# Fitting an antibody to photosystem I subunit IV

The surface this antibody Fv covers on cyanobacterial photosystem I reaction center subunit IV combines short strands, a loop rich in tyrosine and asparagine, and a scattering of charges. Structures and binding outcomes here are all predictions, with no experiments behind them.

Target: MAIQRGAKVRVLRKESYWYRDVGTVAAVDTSGILYPVIVRFDKINYYNINTNNFREDELEVVEEPKPKAKASS

Starting design: VH: EVQLLESGPELVRLGASVKVSCKASGYTFTMHYMYWVKQSHGKSLEWIGYILPFDGQTSYNQKFKGKATLTVDKSSSTAFMHLNSLTSEDSAVYYCARATQGEGGYVYFDYWGQGTSVTVSS VL: DIVMTQAAPSVPVTPGESVSISCRSSKSLVDSYGYSALYWFLQRPGQSPQLLIYRVSSRASGVPDRFSGSGSGTAFTLRISKVEAEDVGVYYCMQVLDGQYTFGGGTKLDVK

Modelled complex:
Amino acid sequence: MAIQRGAKVRVLRKESYWYRDVGTVAAVDTSGILYPVIVRFDKINYYNINTNNFREDELEVVEEPKPKAKASS
Amino acid sequence: EVQLLESGPELVRLGASVKVSCKASGYTFTMHYMYWVKQSHGKSLEWIGYILPFDGQTSYNQKFKGKATLTVDKSSSTAFMHLNSLTSEDSAVYYCARATQGEGGYVYFDYWGQGTSVTVSS
Amino acid sequence: DIVMTQAAPSVPVTPGESVSISCRSSKSLVDSYGYSALYWFLQRPGQSPQLLIYRVSSRASGVPDRFSGSGSGTAFTLRISKVEAEDVGVYYCMQVLDGQYTFGGGTKLDVK
């Protein structure tokens, strides 16, 4: 199952600062790099940053991306 | 191959502003933080701040708040550092450096620009 | 603020010898996970800095085995075994703790 931008994901990487925290997928790179999925978190780490890059198998989708908000009815 | 190519030397007057560029190639520009570092002649290095090109998120060393402003142009894969109200203390070589995150969320600085010399004269 | 001190401003060495470069912090660099974000960089004459070591002892990609890092708490060492002429330059340590980035003053390796 392909992880999409905007999805809520739980971190399964045990050594991560954000292990088992839920973040939001900010970007998915398709160029073949080792860690293509950028996830953004509410917490900042000791480096004063709040993102990290992951493989898809290090993430569990807990909520699919929300549809774009309606502009009108 | 990853390259960071900075703009050429700048000779600028006291009180003026300067904008240094750092053009990235060989990697996905939006996926990595870009850090900026100052090296004054005969002195050690100082971190200025960083920018994440994806959304423009920045953080600054408190010493450089109000002095430096970091921006990016995603379409040209270029990071910029703007220095305002220049004084002689701003004369230095300025580096951009790509920061890559490891599995534990730690950061390492694997590629550096060649440096931009800024000289502030009266 | 954390102060990073490299007590030796320069160290002479003959090719083939081993050398150690020291770096001390004014405060323990151990984070709440037991790790220290301690880096070593080499700046060769006329060049930009090059990453050698991160996380105290992990070598960056392409860095030869003759470079090794060690230490903990407030005291850290870069060891260079079998020094080569190309190792000439200034070695800087750097720390990150609580979002603060601080470099040491540098140690010049003067290769004869």
């Amino acid at each position: 199952m392909a992880i999409q931008r905007g999805a809520k994901v739980r971190v399964l990487r045990k050594e991560s600062y954000w292990y088992r925290d839920v973040g939001t997928v900010a970007a998915v790179d398709t160029s073949g790099i080792l860690y293509p999925v950028i996830v953004r978190f509410d917490k900042i780490n000791y480096y004063n940053i709040n993102t990290n890059n992951f493989r898809e198998d290090e993430l569990e989708v807990v909520e699919e991306p929300k549809p774009k908000a309606k502009a009108s009815s | 191959e990853v390259q960071l190519l900075e703009s050429g030397p700048e000779l600028v007057r006291l009180g003026a502003s300067v904008k240094v560029s750092c053009k990235a190639s060989g990697y996905t520009f939006t996926m990595h933080y870009m850090y900026w570092v100052k090296q004054s002649h005969g002195k050690s290095l100082e971190w200025i701040g960083y920018i994440l090109p994806f959304d423009g998120q920045t953080s600054y060393n408190q010493k450089f708040k109000g002095k430096a402003t970091l921006t990016v142009d995603k379409s040209s894969s270029t990071a910029f550092m703007h220095l305002n109200s220049l004084t002689s203390e701003d004369s230095a070589v300025y580096y951009c450096a790509r920061a890559t995150q490891g599995e534990g969320g730690y950061v390492y600085f694997d590629y550096w620009g060649q440096g931009t010399s800024v000289t502030v004269s009266s | 603020d954390i102060v990073m001190t490299q007590a030796a401003p320069s160290v002479p060495v003959t090719p083939g010898e081993s050398v150690s470069i020291s770096c001390r912090s004014s405060k323990s660099l151990v984070d709440s996970y037991g790790y220290s974000a301690l880096y070593w960089f080499l700046q060769r004459p006329g060049q930009s800095p090059q990453l050698l070591i991160y996380r105290v002892s992990s070598r960056a990609s392409g860095v030869p085995d003759r470079f090794s890092g060690s230490g903990s708490g407030t005291a850290f060492t870069l060891r260079i075994s079998k020094v080569e002429a190309e190792d000439v330059g200034v070695y800087y340590c750097m720390q990150v703790l609580d979002g603060q980035y601080t470099f040491g003053g540098g140690t010049k390796l003067d290769v004869k």

Numbering runs sequentially along each chain. Binder residues carry VH or VL; unlabelled residues belong to the target.

## The charged edge and the strands

The first candidate is VH p.Glu103Lys. The CDR-H3 glutamate rests on Arg13 and Tyr35 and hydrogen-bonds to both, but lies near the like-charged Glu15. Applied to this binder, the swap is predicted to benefit binding, and it is carried forward. Lysine keeps the backbone bond to Arg13 and now lies against Glu15. Relieving the repulsion between acids probably outweighs losing the Tyr35 bond and approaching the positive Arg55.

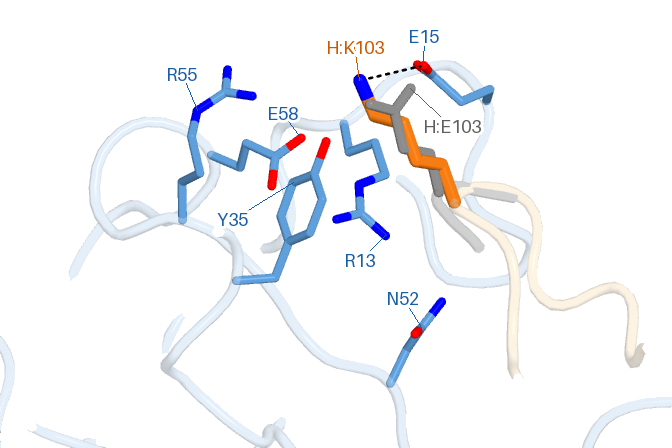
VH p.Glu103Lys near Arg13, Glu15 and Tyr35, with the old side chain gray, the new one orange and target residues blue. In every panel, a dashed line is a polar contact in that particular model; the text follows the consensus of the predictions, so the two can differ.

Next come VH p.Met31Phe, p.Thr100Ser and p.Lys103Asp. The methionine nestles against Asp29, Ile33, Pro36 and Ile38, the threonine has no lasting contact, and the lysine adjoins Glu15. Predicted binding goes down sharply, and no reliable complex emerges. Returning an acid to Glu15's neighborhood is one plausible cause.

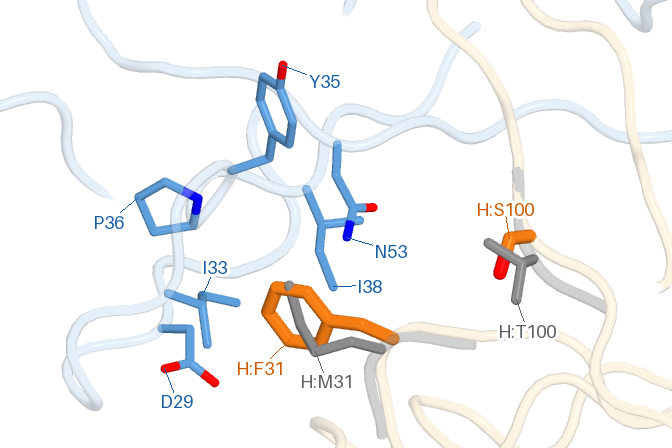
VH p.Met31Phe and p.Thr100Ser, with Asp29, Ile33, Pro36 and Ile38.

In CDR-H2, VH p.Tyr50Thr, p.Phe54Tyr and p.Asp55Trp replace a tyrosine bonded to the Asn48 backbone, a phenylalanine covering Ala26, Ala27 and Ile38, and an aspartate salt-bridged to Arg40. The modelled complex seems more loosely bound. Threonine loses touch with the target, while the new tyrosine retains Ala27 and Ile38. Tryptophan lies across Ala26, Arg40 and Thr51, but its packing may not repay the lost charge pair.

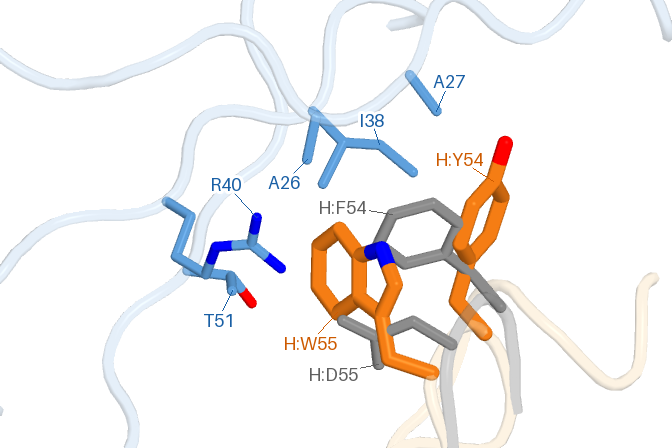
VH p.Phe54Tyr and p.Asp55Trp beside Ala26, Ala27, Ile38 and Arg40.

Another candidate combines VH p.Ser59Ile, p.Gly102Tyr and p.Gly104Glu. The serine hydrogen-bonds to Asn48, the first glycine's backbone bonds to Asn52, and the second grazes Glu15 through Tyr17. The model reports impaired binding. Both bonds vanish and the larger side chains only brush the target, so the added bulk appears to buy little.

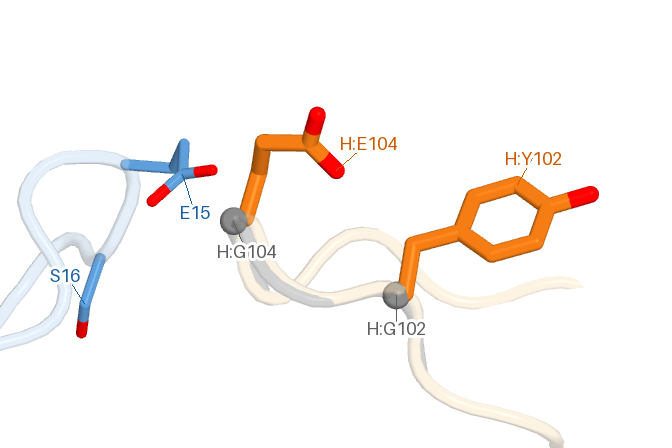
VH p.Gly104Glu and p.Gly102Tyr, with Glu15 and Ser16.

## Around Tyr47 and Ile49

VH p.Val107Ile lengthens a side chain that leans on Tyr47. Predicted binding stays about level, and the best design so far keeps valine. Isoleucine also reaches Ile49, but VH Tyr106 leaves Tyr47 and VH Gly102 loses its Asn52 bond, perhaps cancelling the gain.

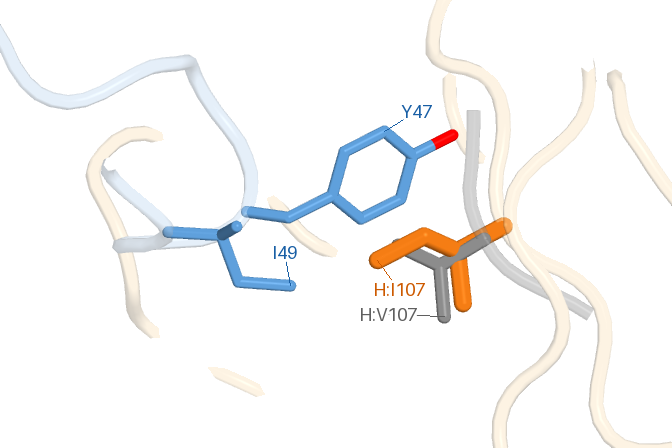
VH p.Val107Ile beside Tyr47 and Ile49.

VH p.Asp55Tyr and p.Lys103Leu, with VL p.Val96Leu, alter the partners of Arg40, Glu15 and Tyr47, respectively. Together they are predicted to be highly detrimental, leaving no dependable binding geometry. Removing two charges that face opposite charges could explain this, though crowding at Tyr47 is also possible.

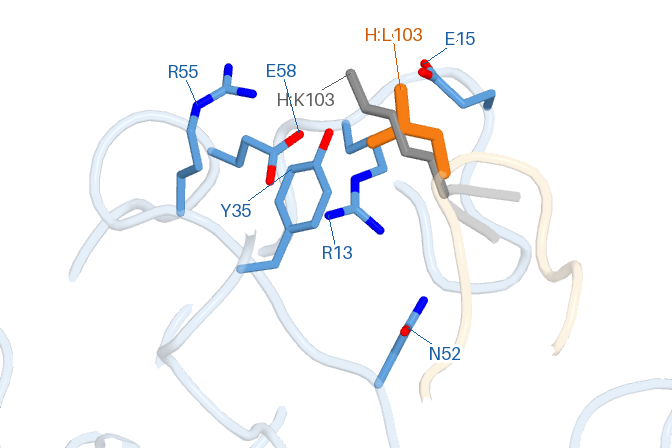
VH p.Lys103Leu near Arg13, Glu15 and Tyr35.

Next are VH p.Tyr35Asp, p.Tyr50Leu and p.Gln101Leu. The first tyrosine skims Tyr47 and Ile49, the second bonds to the Asn48 backbone, and the glutamine bonds to the Thr51 backbone. Computed binding goes down steeply, with no trustworthy placement of the antibody. Leucine side chains cannot make those bonds, and aspartate may be costly to bury near hydrophobic groups.

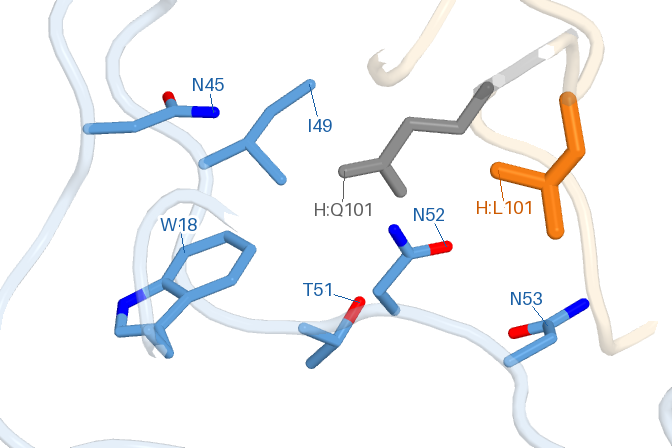
VH p.Gln101Leu, overlaid on the earlier design's pose, near Ile49, Thr51 and Asn52.

VH p.Gly104His and p.Val107Asp join VL p.Tyr39Ile. The glycine lightly touches Glu15 through Tyr17, while the valine and tyrosine both press on Tyr47. The predicted complex seems far more loosely bound, and its arrangement is uncertain. Replacing one of Tyr47's neighbors with a charge and shrinking another probably spoils the ring's surroundings.

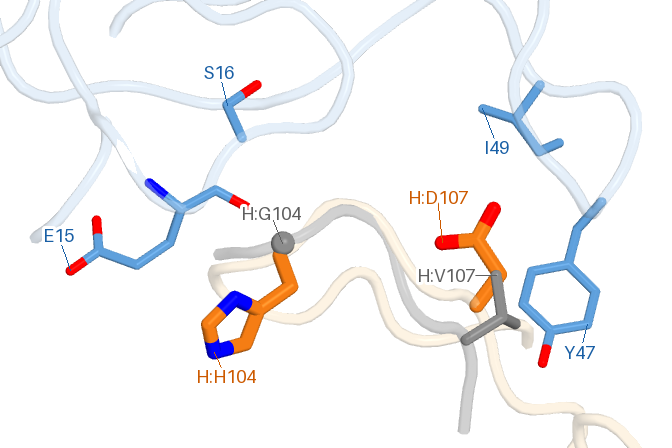
VH p.Gly104His and p.Val107Asp, with Glu15, Ser16, Tyr47 and Ile49.

VH p.Gln101Val replaces the glutamine that bonds to the Thr51 backbone and rests on Asn52. The model gives essentially unaltered binding, so glutamine stays. Valine sits against Ile49 and Asn52, suggesting that hydrophobic contact can stand in for this hydrogen bond.

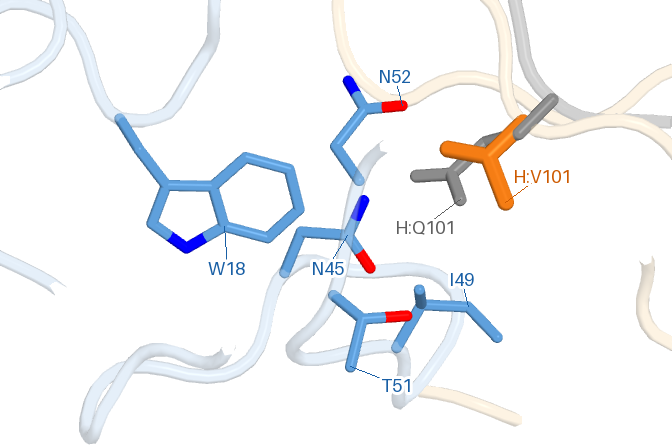
VH p.Gln101Val among Ile49, Thr51 and Asn52.

## Tyr17 and the neighboring loops

VH p.Thr28Ser and p.Gly104Ser arrive with VL p.Val56Ala. The threonine just grazes Asp29 and Ile33, the glycine skims Glu15 through Tyr17, and the valine has no regular target contact. Predicted binding rises substantially, making this the best design so far. VH Ser28 hydrogen-bonds to Asp29, VH Ser104 pairs backbone to backbone with Tyr17, and VL Tyr33 also bonds to Tyr17's backbone. VL Ala56 remains out of contact. The new bonds plausibly help, but no swap can be credited alone.

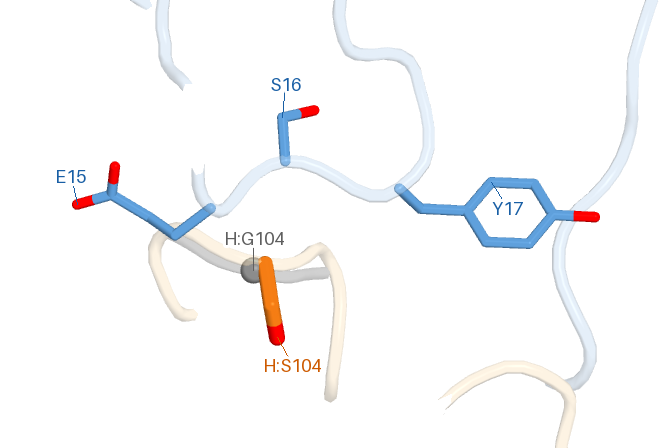
VH p.Gly104Ser beside Glu15, Ser16 and Tyr17.

VH p.Tyr106Trp enlarges a ring lying against Tyr47. This swap is predicted to be strongly detrimental. Tryptophan instead bonds to the Thr51 backbone and touches Asn53, while VH Gln101 and VH Gly102 lose their bonds to Thr51 and Asn52. The bigger ring seems to displace its neighbors while abandoning Tyr47.

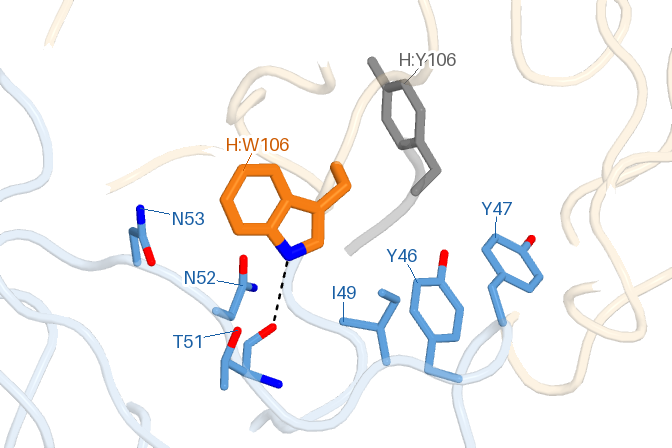
VH p.Tyr106Trp, with Tyr47, Thr51, Asn52 and Asn53.

The next candidate has VH p.Thr30Met and p.Lys103Gln, plus VL p.Gly99Trp. The threonine brushes Ile38, the lysine meets Arg13 and Glu15, and the glycine skirts Tyr46 through Asn48. Expected binding goes down heavily. Methionine still only brushes Ile38, glutamine adds bonds to Arg13 and Tyr35, and tryptophan rests on Asn48. These contacts do not explain the loss; the missing positive charge or strain in CDR-L3 might.

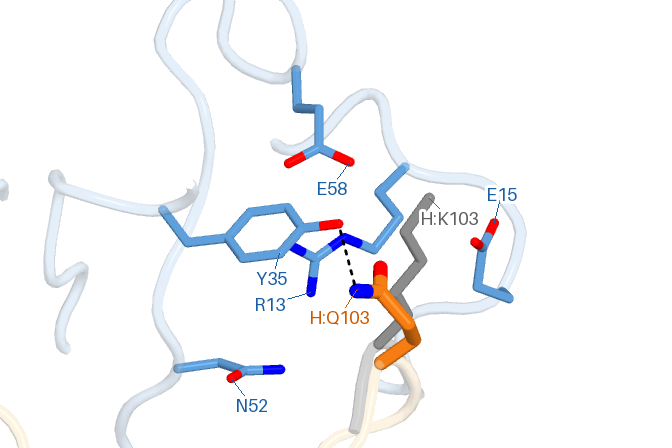
VH p.Lys103Gln among Arg13, Glu15 and Tyr35.

VH p.Phe54Val and p.Tyr108Ile accompany VL p.Tyr33Phe. The phenylalanine covers Ala26, Ala27 and Ile38, VH Tyr108 makes no persistent contact, and VL Tyr33 lies on Tyr17 and bonds to the Ser16 and Tyr17 backbones. The modelled complex seems more tightly bound, and all three swaps are kept. VH Val54 touches only Ala27, and VH Ile108 stays clear. VL Phe33 gives up the hydroxyl's bonds but contacts both Tyr17 and Tyr46, while VH Ser104 bonds to Tyr46. Better enclosure of these rings may drive the gain.

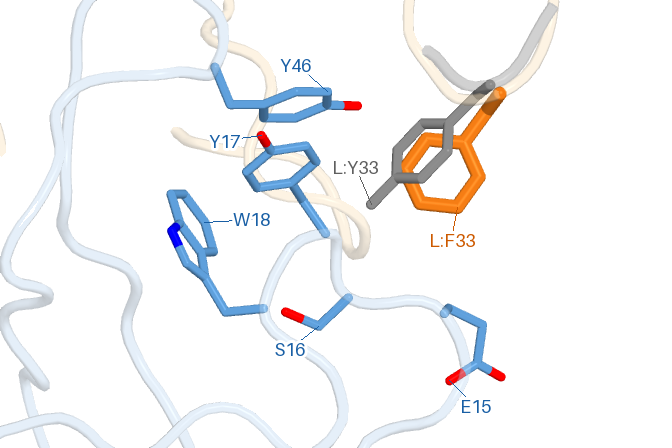
VL p.Tyr33Phe with Ser16, Tyr17 and Tyr46.

## The polar contacts from Arg40 to Thr51

VH p.Met31Phe, p.Tyr33Leu and p.Ser104Asp change the methionine over Pro36 and Ile38, a tyrosine that covers Ile49 and bonds to Thr51, and the serine bonded to Tyr17 and Tyr46. The model predicts impaired binding. Phenylalanine extends onto Ala27 and Val28, but leucine loses the Thr51 bond, and aspartate keeps Tyr17 while losing Tyr46. The broader packing apparently cannot compensate.

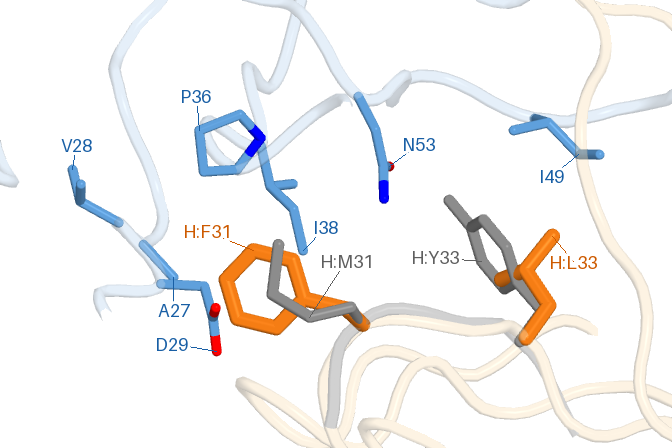
VH p.Met31Phe and p.Tyr33Leu, with Ala27, Pro36, Ile38 and Ile49.

VH p.Gly105Lys comes with VL p.Gly99Thr and p.Tyr101Phe. The VH glycine sits lightly against Trp18, Tyr46, Ile49 and Asn52, the VL glycine's backbone bonds to Asn48, and the tyrosine bonds to the Tyr47 backbone. Predicted binding drops markedly. Threonine and phenylalanine touch the target without those bonds, lysine finds no stable partner, and VH Ser104 lets go of Tyr17 and Tyr46. CDR-H3 may be shifting to accommodate the lysine.

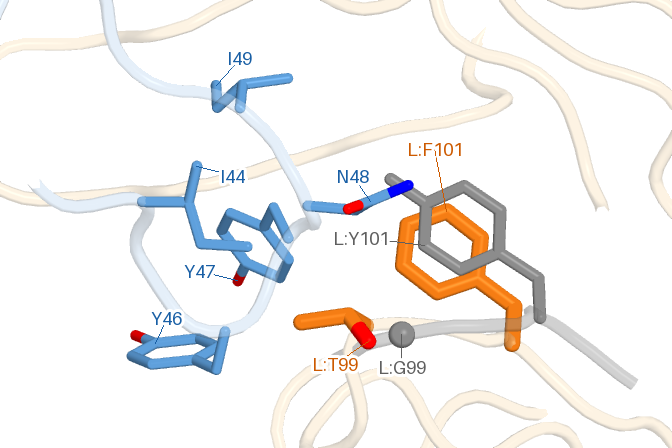
VL p.Tyr101Phe and p.Gly99Thr beside Tyr46, Tyr47 and Asn48.

VH p.Asp55Pro replaces the aspartate paired with Arg40. On its own, it is predicted to be detrimental to binding. Proline scarcely reaches Arg40, and VH Gln57 loses its hold there too. This supports a role for the salt bridge, although proline may also reshape the loop.

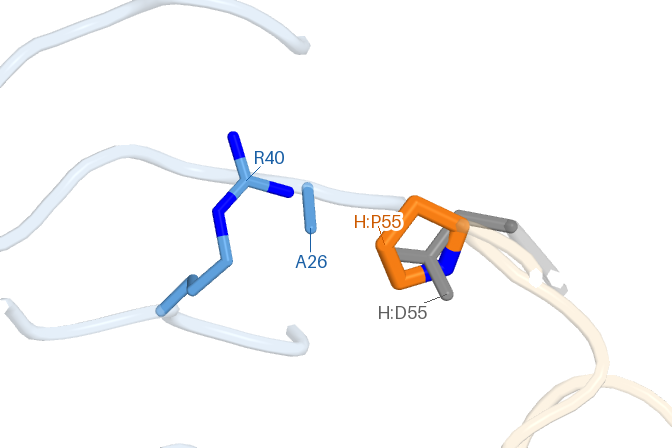
VH p.Asp55Pro near Ala26 and Arg40.

VH p.Tyr33Glu and p.Tyr106Ile, with VL p.Gly99Ile, replace the tyrosine on Ile49 and Thr51, the tyrosine on Tyr47, and the glycine bonded to Asn48. Computed binding goes down greatly, and the model settles on no convincing complex. Losing two rings and putting a charge beside Ile49 are likely contributors.

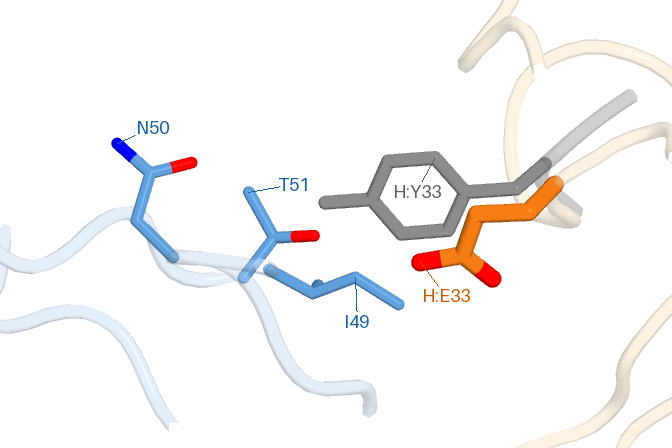
VH p.Tyr33Glu near Ile49, Asn50 and Thr51.

## What the target wants

The best design overall carries VH p.Thr28Ser, p.Phe54Val, p.Glu103Lys, p.Gly104Ser and p.Tyr108Ile, with VL p.Tyr33Phe and p.Val56Ala. Its interface is confidently modelled, and it is predicted to bind far better than the start.

Final design: VH: EVQLLESGPELVRLGASVKVSCKASGYSFTMHYMYWVKQSHGKSLEWIGYILPVDGQTSYNQKFKGKATLTVDKSSSTAFMHLNSLTSEDSAVYYCARATQGKSGYVIFDYWGQGTSVTVSS VL: DIVMTQAAPSVPVTPGESVSISCRSSKSLVDSFGYSALYWFLQRPGQSPQLLIYRASSRASGVPDRFSGSGSGTAFTLRISKVEAEDVGVYYCMQVLDGQYTFGGGTKLDVK

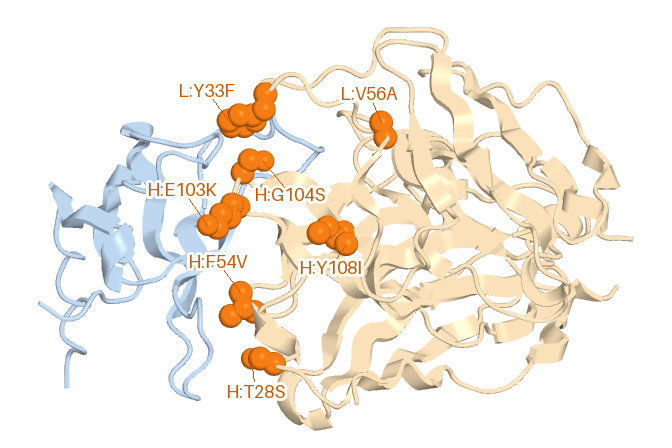
The final complex, with the target pale blue, the binder pale orange and side chains that differ from the start as orange spheres.

The predictions favor aromatic and hydrophobic cover for Tyr47 and Ile49, supplied by VH Tyr33, VH Tyr50, VH Tyr106, VH Val107, VL Tyr39, VL Val96 and VL Tyr101. Several of those tyrosines also hydrogen-bond to the target. VH Met31 covers the Pro36 and Ile38 patch, and VL Phe33 meets Tyr17 and Tyr46.

Around that core, they favor matched charges, with VH Asp55 opposite Arg40 and lysine over glutamate at VH 103, near Glu15. Small serines at VH 28 and VH 104 suit Asp29 and Tyr17, while VH 101 tolerates valine and VH 107 isoleucine.

They disfavor tryptophan at VH 106 and proline at VH 55. Acids beside Tyr47 or Ile49, and replacements for the glycines at VH 102, VH 105 and VL 99, also look best avoided, though that evidence comes only from combined swaps.